Minibinder design against a Brassicaceae pectinesterase inhibitor domain

The target is a pectinesterase inhibitor domain-containing protein from Brassicaceae.

Target sequence: MEFFVSVVILSGLVLAPTNNAASKTINVKGIVETILKSKKYASSTEPALRTCVKLYDNAYGSLKEALMNVKSSNYKSANMHLSAALDEPGICQNGFKEKHAKSPVTNENNVSFQKILIPLAFTNML

Starting binder sequence: MNPEEIKEIRKLVKEQIKDFFKKKRYWRKKRREERGEDEEDEEEEEEEEKMQKEMLEDVEYYAKEFMKILE

Structure prediction before any mutation:
Amino acid sequence: MEFFVSVVILSGLVLAPTNNAASKTINVKGIVETILKSKKYASSTEPALRTCVKLYDNAYGSLKEALMNVKSSNYKSANMHLSAALDEPGICQNGFKEKHAKSPVTNENNVSFQKILIPLAFTNML
Amino acid sequence: MNPEEIKEIRKLVKEQIKDFFKKKRYWRKKRREERGEDEEDEEEEEEEEKMQKEMLEDVEYYAKEFMKILE
């Protein structure tokens, strides 16, 4: 009973959107890895692509920490980890601008940012 | 937590998102002025407005789903 109640109470405001964001970051990491394996990219952008893999791996780790914090009702720590995760899609995107190249993952970076910002905003109110 | 408290949180989160984009537009304009550049990129502003709208809709979705759970 208490476990169900806790999951239900938390899932609508913070847990569900945080889990959704984490799923998106793993999806994007896989997309970038697929691009790297295909070798269908300007060679000058390979370092930016490899950095994006690392950045999304970091974002996923931060989001998993945030999930644990939410489950423990530690919203301050969740906020901190969500904030750390929020930075990563933008850094990935900017790596391509620094190479004067069009990012192959512009939409994915934008959506990742959106999905991370939602639970972050909720934690600011809790 | 009761439905009225969730509605208040929903309102405050929406305001926070709107303020975030307001600040982002403000600093983008300030950087352009410092570099002596012309008008803003209309395509970038349209994409940003779409992003803001989608995020506000997501906030409605999660708050609404949570209120259903409390019934």

Every structure and outcome here is a computed prediction, not a laboratory measurement.

The first variant applies Val59→Ala + Phe66→Asp to the starting binder, which is the template until a variant outperforms it. Val59 only grazes target Ile118 and Phe122, while Phe66 rests against target Ile9, Gly12 and Leu13. Predicted affinity decreases sharply. The binder can no longer be placed reliably on the target, and the loss cannot be assigned to either mutation alone.

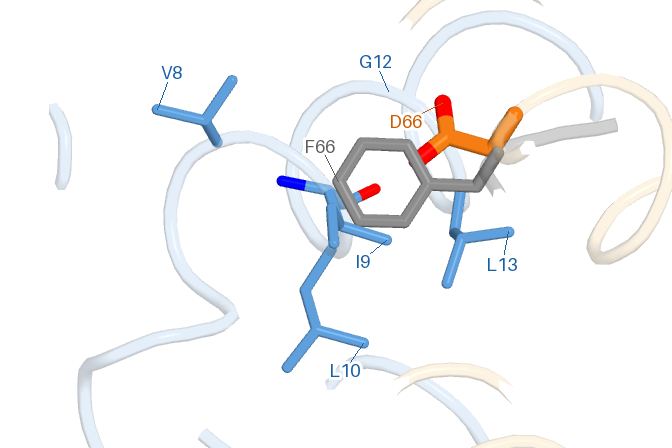
Phe66→Asp beside target Ile9, Gly12 and Leu13, with the old side chain gray, the new one orange and target residues blue. Here and below, any dashes link polar atoms that lie close in one sampled model; the description keeps to bonds found in a majority of the models.

Val13→Met changes a residue in the binder's first helix that sits against target Ala121 and Phe122. This variant is predicted to bind worse. It has no dependable modelled arrangement, so it is only an inference that the long methionine fits poorly in a space suited to compact valine.

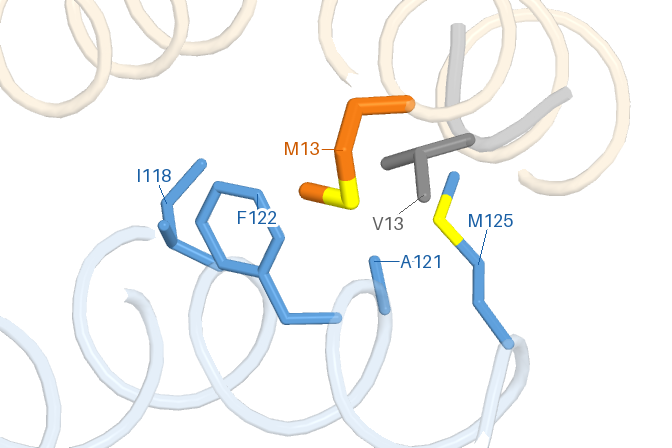
Val13→Met with target Ile118, Ala121, Phe122 and Met125.

Val13→Leu + Phe66→Arg alters both the contact with target Ala121 and Phe122 and the one with target Ile9, Gly12 and Leu13. The pair underperforms in silico by a wide margin, leaving the binder's position uncertain. Extra bulk at 13 or a positive charge at 66 could be responsible.

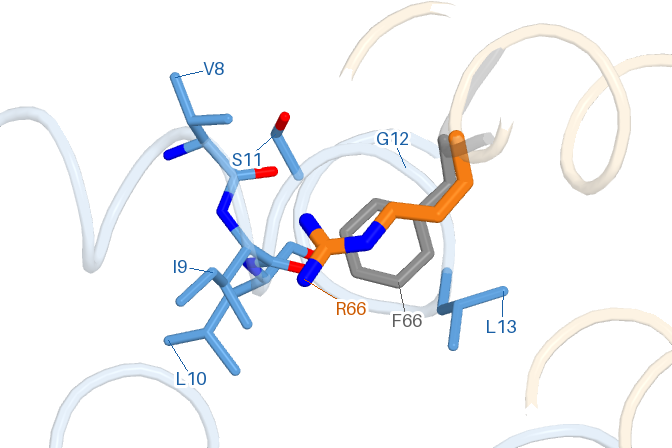
Phe66→Arg, overlaid on the template's pose, near target Ile9, Gly12 and Leu13.

Asp58→Leu replaces an acidic residue in the binder's second helix that touches target Ile118. The mutation is predicted to be very harmful, and no trustworthy complex emerges. Although leucine might seem a natural partner for isoleucine, the result suggests that this site needs a polar or charged group.

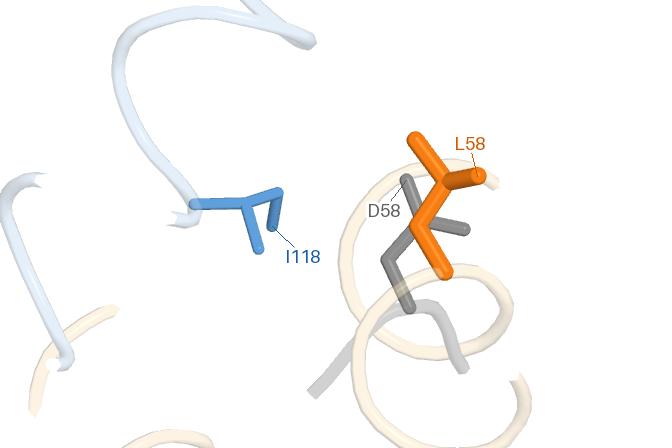
Asp58→Leu next to target Ile118.

In Gln16→Asp + Asp58→Glu, the original glutamine touches target Ala121 and hydrogen-bonds to target Asn124, and the original aspartate lies against target Ile118. Predicted affinity is essentially unchanged, so the starting design remains the template. Asp16 keeps the bond to Asn124 and meets target Met125 instead of Ala121. Glu58 still touches Ile118, adding a hydrogen bond to target Asn20 and a salt bridge to target Lys115. Both mutations may be harmless, or their effects may cancel.

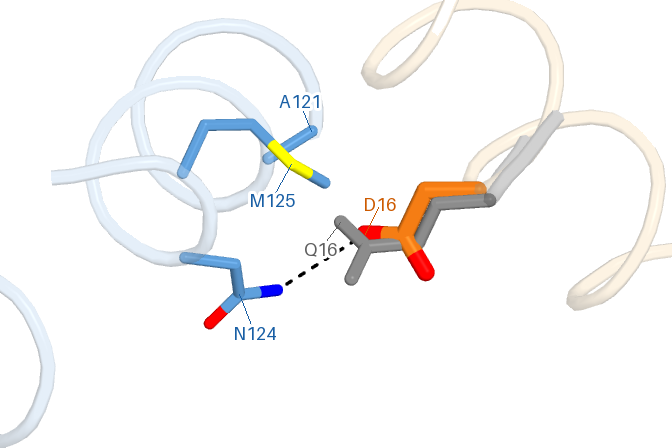
Gln16→Asp with target Ala121, Asn124 and Met125.

Phe66→Glu puts an acid in place of the ring that covers target Ile9, Gly12 and Leu13. The modelled interaction gets stronger, and this variant becomes the template. Glu66 touches the same residues, and elsewhere binder Gln16 gains a hydrogen bond to the backbone of target Ala121. Glutamate's methylene groups may supply enough packing while its charged tip stays in water. In hindsight, negative charge at 66 is unlikely to explain the first variant's loss by itself.

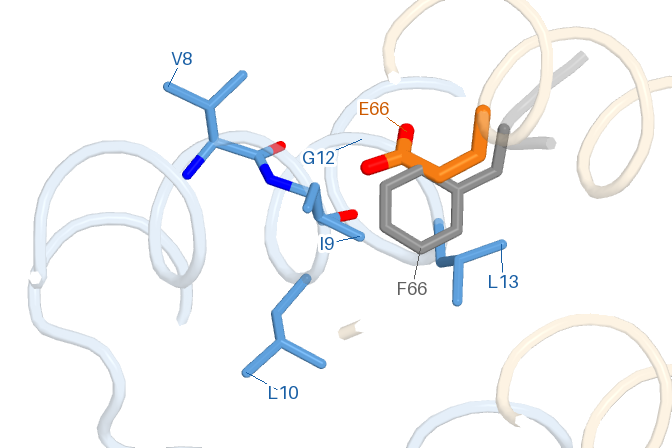
Phe66→Glu beside target Ile9, Gly12 and Leu13.

Met1→Phe + Ile69→Tyr places aromatic rings near both ends of the binder. Met1, in a loop, leans on target Ile9 and Leu10, whereas Ile69 has no consistent contact with the target. The variant is predicted to bind far worse and is dropped. With no reliable complex to inspect, crowding at the interface cannot be distinguished from a disturbance of the binder's own fold.

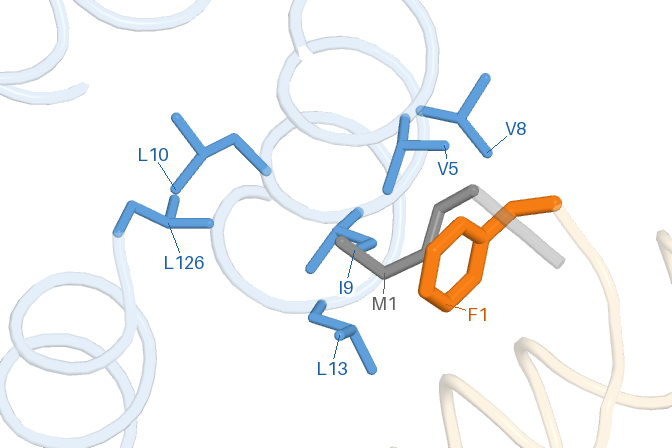
Met1→Phe among target Val5, Ile9, Leu10 and Leu13.

Val13→Ala + Gln16→Thr shortens two neighbours on the first helix. Val13 contacts target Ala121 and Phe122, and Gln16 hydrogen-bonds to target Asn124 and the Ala121 backbone. Predicted affinity decreases. Ala13 retains its partners, but Thr16 only touches Ala121, probably because it is too short to make glutamine's hydrogen bonds. New contacts from binder Ile17 to target Ala121 and binder Val59 to target Phe122 do not compensate, and either mutation may contribute to the loss.

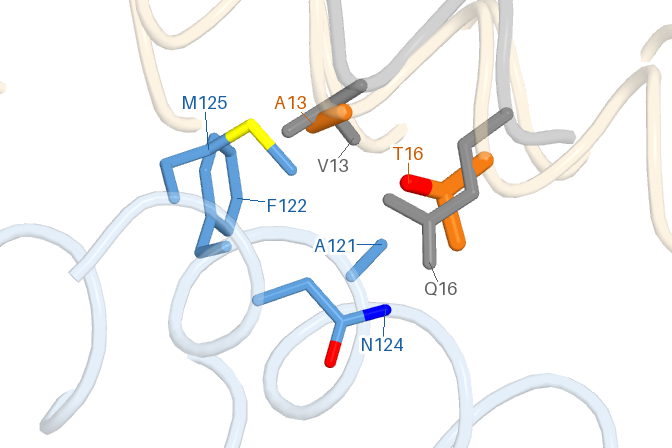
Val13→Ala + Gln16→Thr with target Ala121, Phe122, Asn124 and Met125.

Met55→Ala trims a second-helix side chain that lies across target Gln114, Leu117 and Ile118. It outperforms the template in silico and is carried forward with Glu66. Ala55 only brushes Gln114 and Ile118, and binder Tyr62 loses contact with target Phe122. However, binder Phe21 now reaches target Leu117, binder Met51 meets target Asn110, and binder Asp58 hydrogen-bonds to target Gln114. Removing the methionine plausibly lets the surrounding residues settle closer, so a side chain with many contacts is not necessarily an asset.

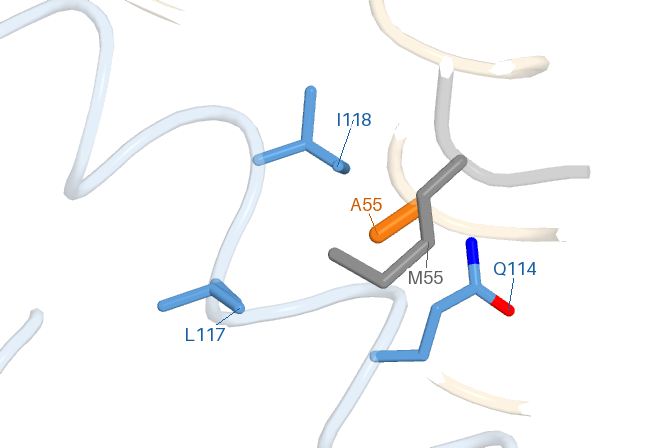
Met55→Ala facing target Gln114, Leu117 and Ile118.

Val13→Ala now appears alone, shrinking the side chain that faces target Ala121 and Phe122. The modelled interaction gets weaker, and valine stays. Ala13 touches only Phe122, and binder Gln16 loses its bond to the target's Ala121 backbone. Binder Ile6, Ile9 and Val59 pick up contacts, but these evidently fall short. Since methionine is also unfavorable, position 13 appears to need a side chain close to valine's size.

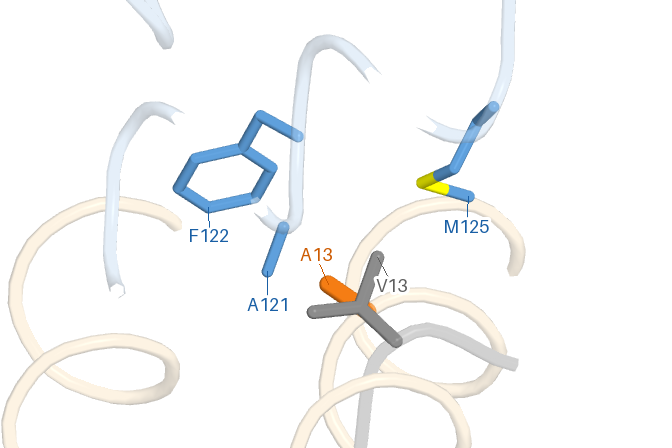
Val13→Ala with target Ala121, Phe122 and Met125.

Gln16→Thr + Asp58→Glu changes a polar site on each helix. Gln16 bonds to target Ala121 and Asn124, while Asp58 has a hydrogen bond to target Gln114, a salt bridge to target Lys115 and contact with target Ile118. Predicted affinity decreases steeply. Glu58 preserves all of those interactions, but Thr16 loses the hydrogen bonds and merely skims target Asn124 and Met125. That points toward position 16, although no variant isolates the threonine.

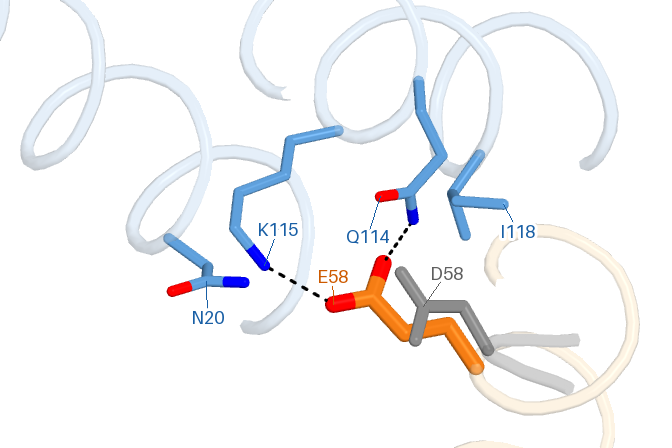
Asp58→Glu with target Asn20, Gln114, Lys115 and Ile118.

Ile17→Phe + Met51→Ser replaces residues that touch target Ala121 and Asn110, respectively. The combination underperforms in silico and is not kept. The binder shifts on the target, with Phe17 against target Leu117 and Ser51 against target Asn110 and Gln114. Binder Phe20 leaves target Phe113 for Leu86 and Leu120, and binder Asp58 loses target Gln114 and Ile118. The rearrangement seems to trade useful contacts for poorer ones.

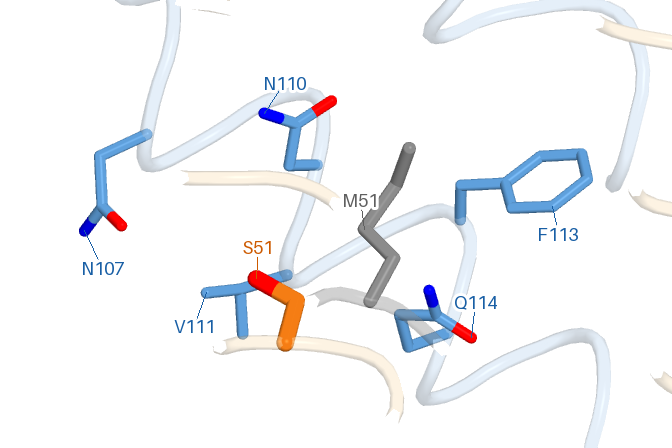
Met51→Ser near target Asn110, Phe113 and Gln114.

Lys24→Arg + Glu44→Val changes one residue on each helix, neither in sustained contact with the target. Predicted affinity increases, and both join Ala55 and Glu66 in the template. Arg24 lies against target Phe113, while Val44 makes no lasting contact. Farther away, binder Glu5 meets target Ile9, and the binder's own Ile9 meets target Leu13. Arginine's flat guanidinium group suits an aromatic ring and may explain the gain, but an indirect contribution from Val44 cannot be excluded.

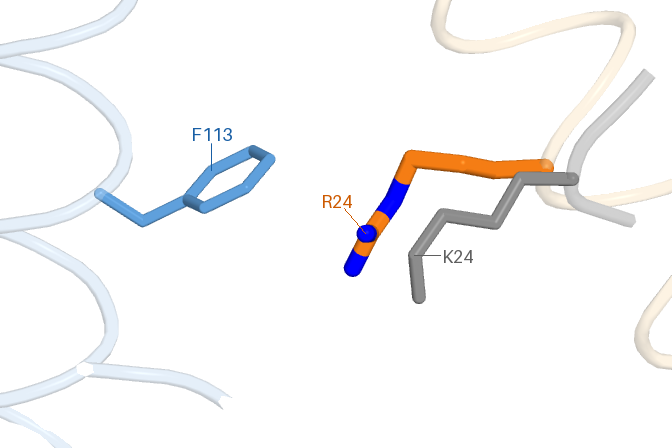
Lys24→Arg beside target Phe113.

Lys53→Arg exchanges basic residues at a second-helix position with no regular target partner. The mutation is predicted to be harmless but no help, and the template is unchanged. Arg53 also stays clear of the target, which probably explains the neutral result. Around target Ile9, contacts from binder Glu66 and Leu70 replace the one from binder Glu5.

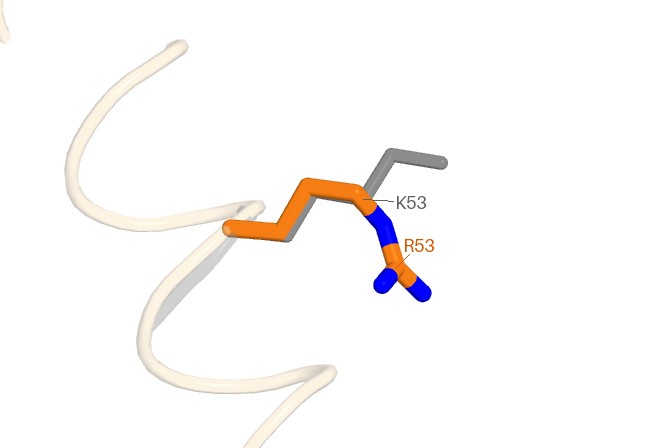
Lys53→Arg, with no target residue near enough to be drawn.

In Pro3→Tyr + Asp58→Glu, the proline has no stable target contact, and the aspartate engages target Gln114, Lys115 and Ile118. The modelled interaction is about as strong as before, and neither mutation is retained. Tyr3 finds no partner and Glu58 reproduces the aspartate's interactions, while a few contacts come and go elsewhere. Either acid appears acceptable at 58, which strengthens the case against Thr16 in the earlier pairing.

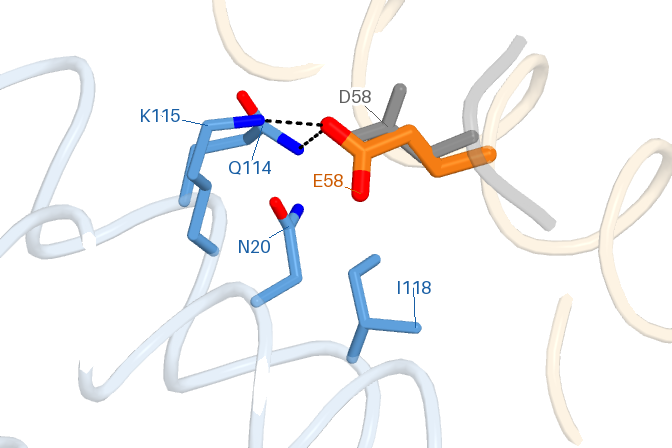
Asp58→Glu among target Asn20, Gln114, Lys115 and Ile118.

Val59→Met lengthens a second-helix side chain that rests on target Ile118. The variant is predicted to bind much worse. Met59 reaches target Phe122 as well as Ile118, and binder Phe20 and Met51 gain contacts. However, binder Tyr62 loses target Ile118, and binder Gln16 loses its bond to the backbone of target Ala121. The extra bulk may wedge the surfaces out of their preferred fit.

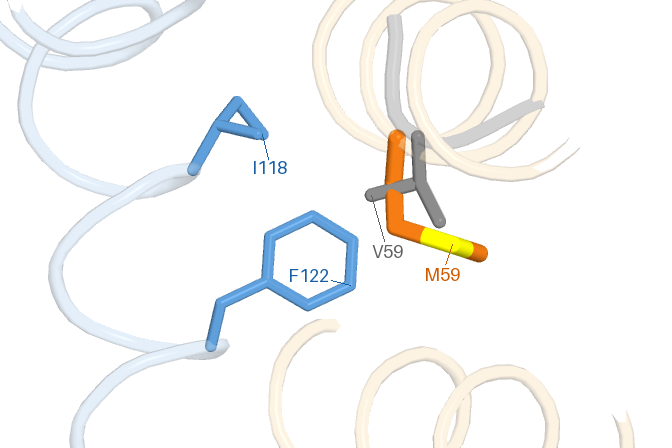
Val59→Met with target Ile118 and Phe122.

Met51→Ser, this time alone, replaces the methionine lying against target Asn110. It is predicted to be strongly harmful. Ser51 scarcely reaches target Asn110 and Gln114, binder Ile17 moves from target Ala121 to Leu117, and binder Glu5 and Ile9 lose their recently gained contacts. Serine is probably too short to support this part of the interface, consistent with the loss when it accompanies Phe17.

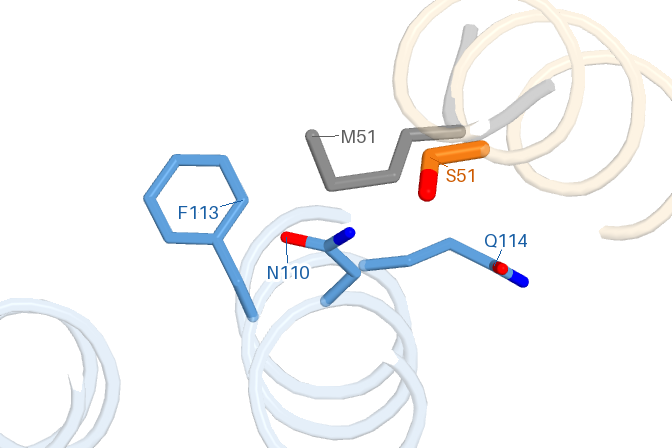
Met51→Ser with target Asn110, Phe113 and Gln114.

The best design overall carries Lys24→Arg + Glu44→Val + Met55→Ala + Phe66→Glu. It is predicted to bind far better than the starting design, and its interface is modelled with confidence.

Final binder sequence: MNPEEIKEIRKLVKEQIKDFFKKRRYWRKKRREERGEDEEDEEVEEEEEKMQKEALEDVEYYAKEEMKILE

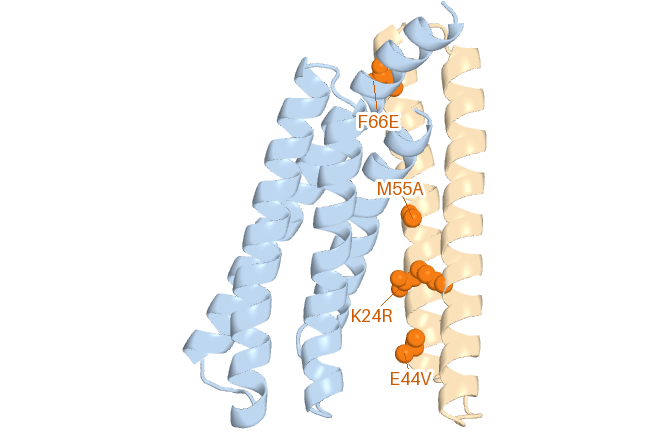
The whole final complex, with the target pale blue, the binder pale orange and side chains that differ from the start as orange spheres.

The predictions favor a binder whose two helices cover the target's hydrophobic stretch of Phe113, Leu117, Ile118, Ala121, Phe122 and Met125 without crowding it. At the centre, that means compact binder side chains: valine at 13 and 59 and alanine at 55. Farther out, longer ones are favored, with Met51 reaching target Asn110 and Arg24, tested only alongside Val44, lying on target Phe113. Binder Ile9, Leu12, Ile17, Phe20, Phe21 and Tyr62 supply further packing, and Tyr62 also hydrogen-bonds to target Asn20, though none of these is tested individually.

Among the polar positions, the predictions favor Gln16 for hydrogen bonds to target Asn124 and the Ala121 backbone, an acid at 58 for target Gln114 and Lys115, and glutamate over phenylalanine at 66, beside target Gly12 and Leu13. They argue against methionine at 13 or 59, alanine at 13, serine at 51 and leucine at 58. On the weaker evidence of paired mutations, they also disfavor threonine at 16 and adding aromatic rings at both 1 and 69.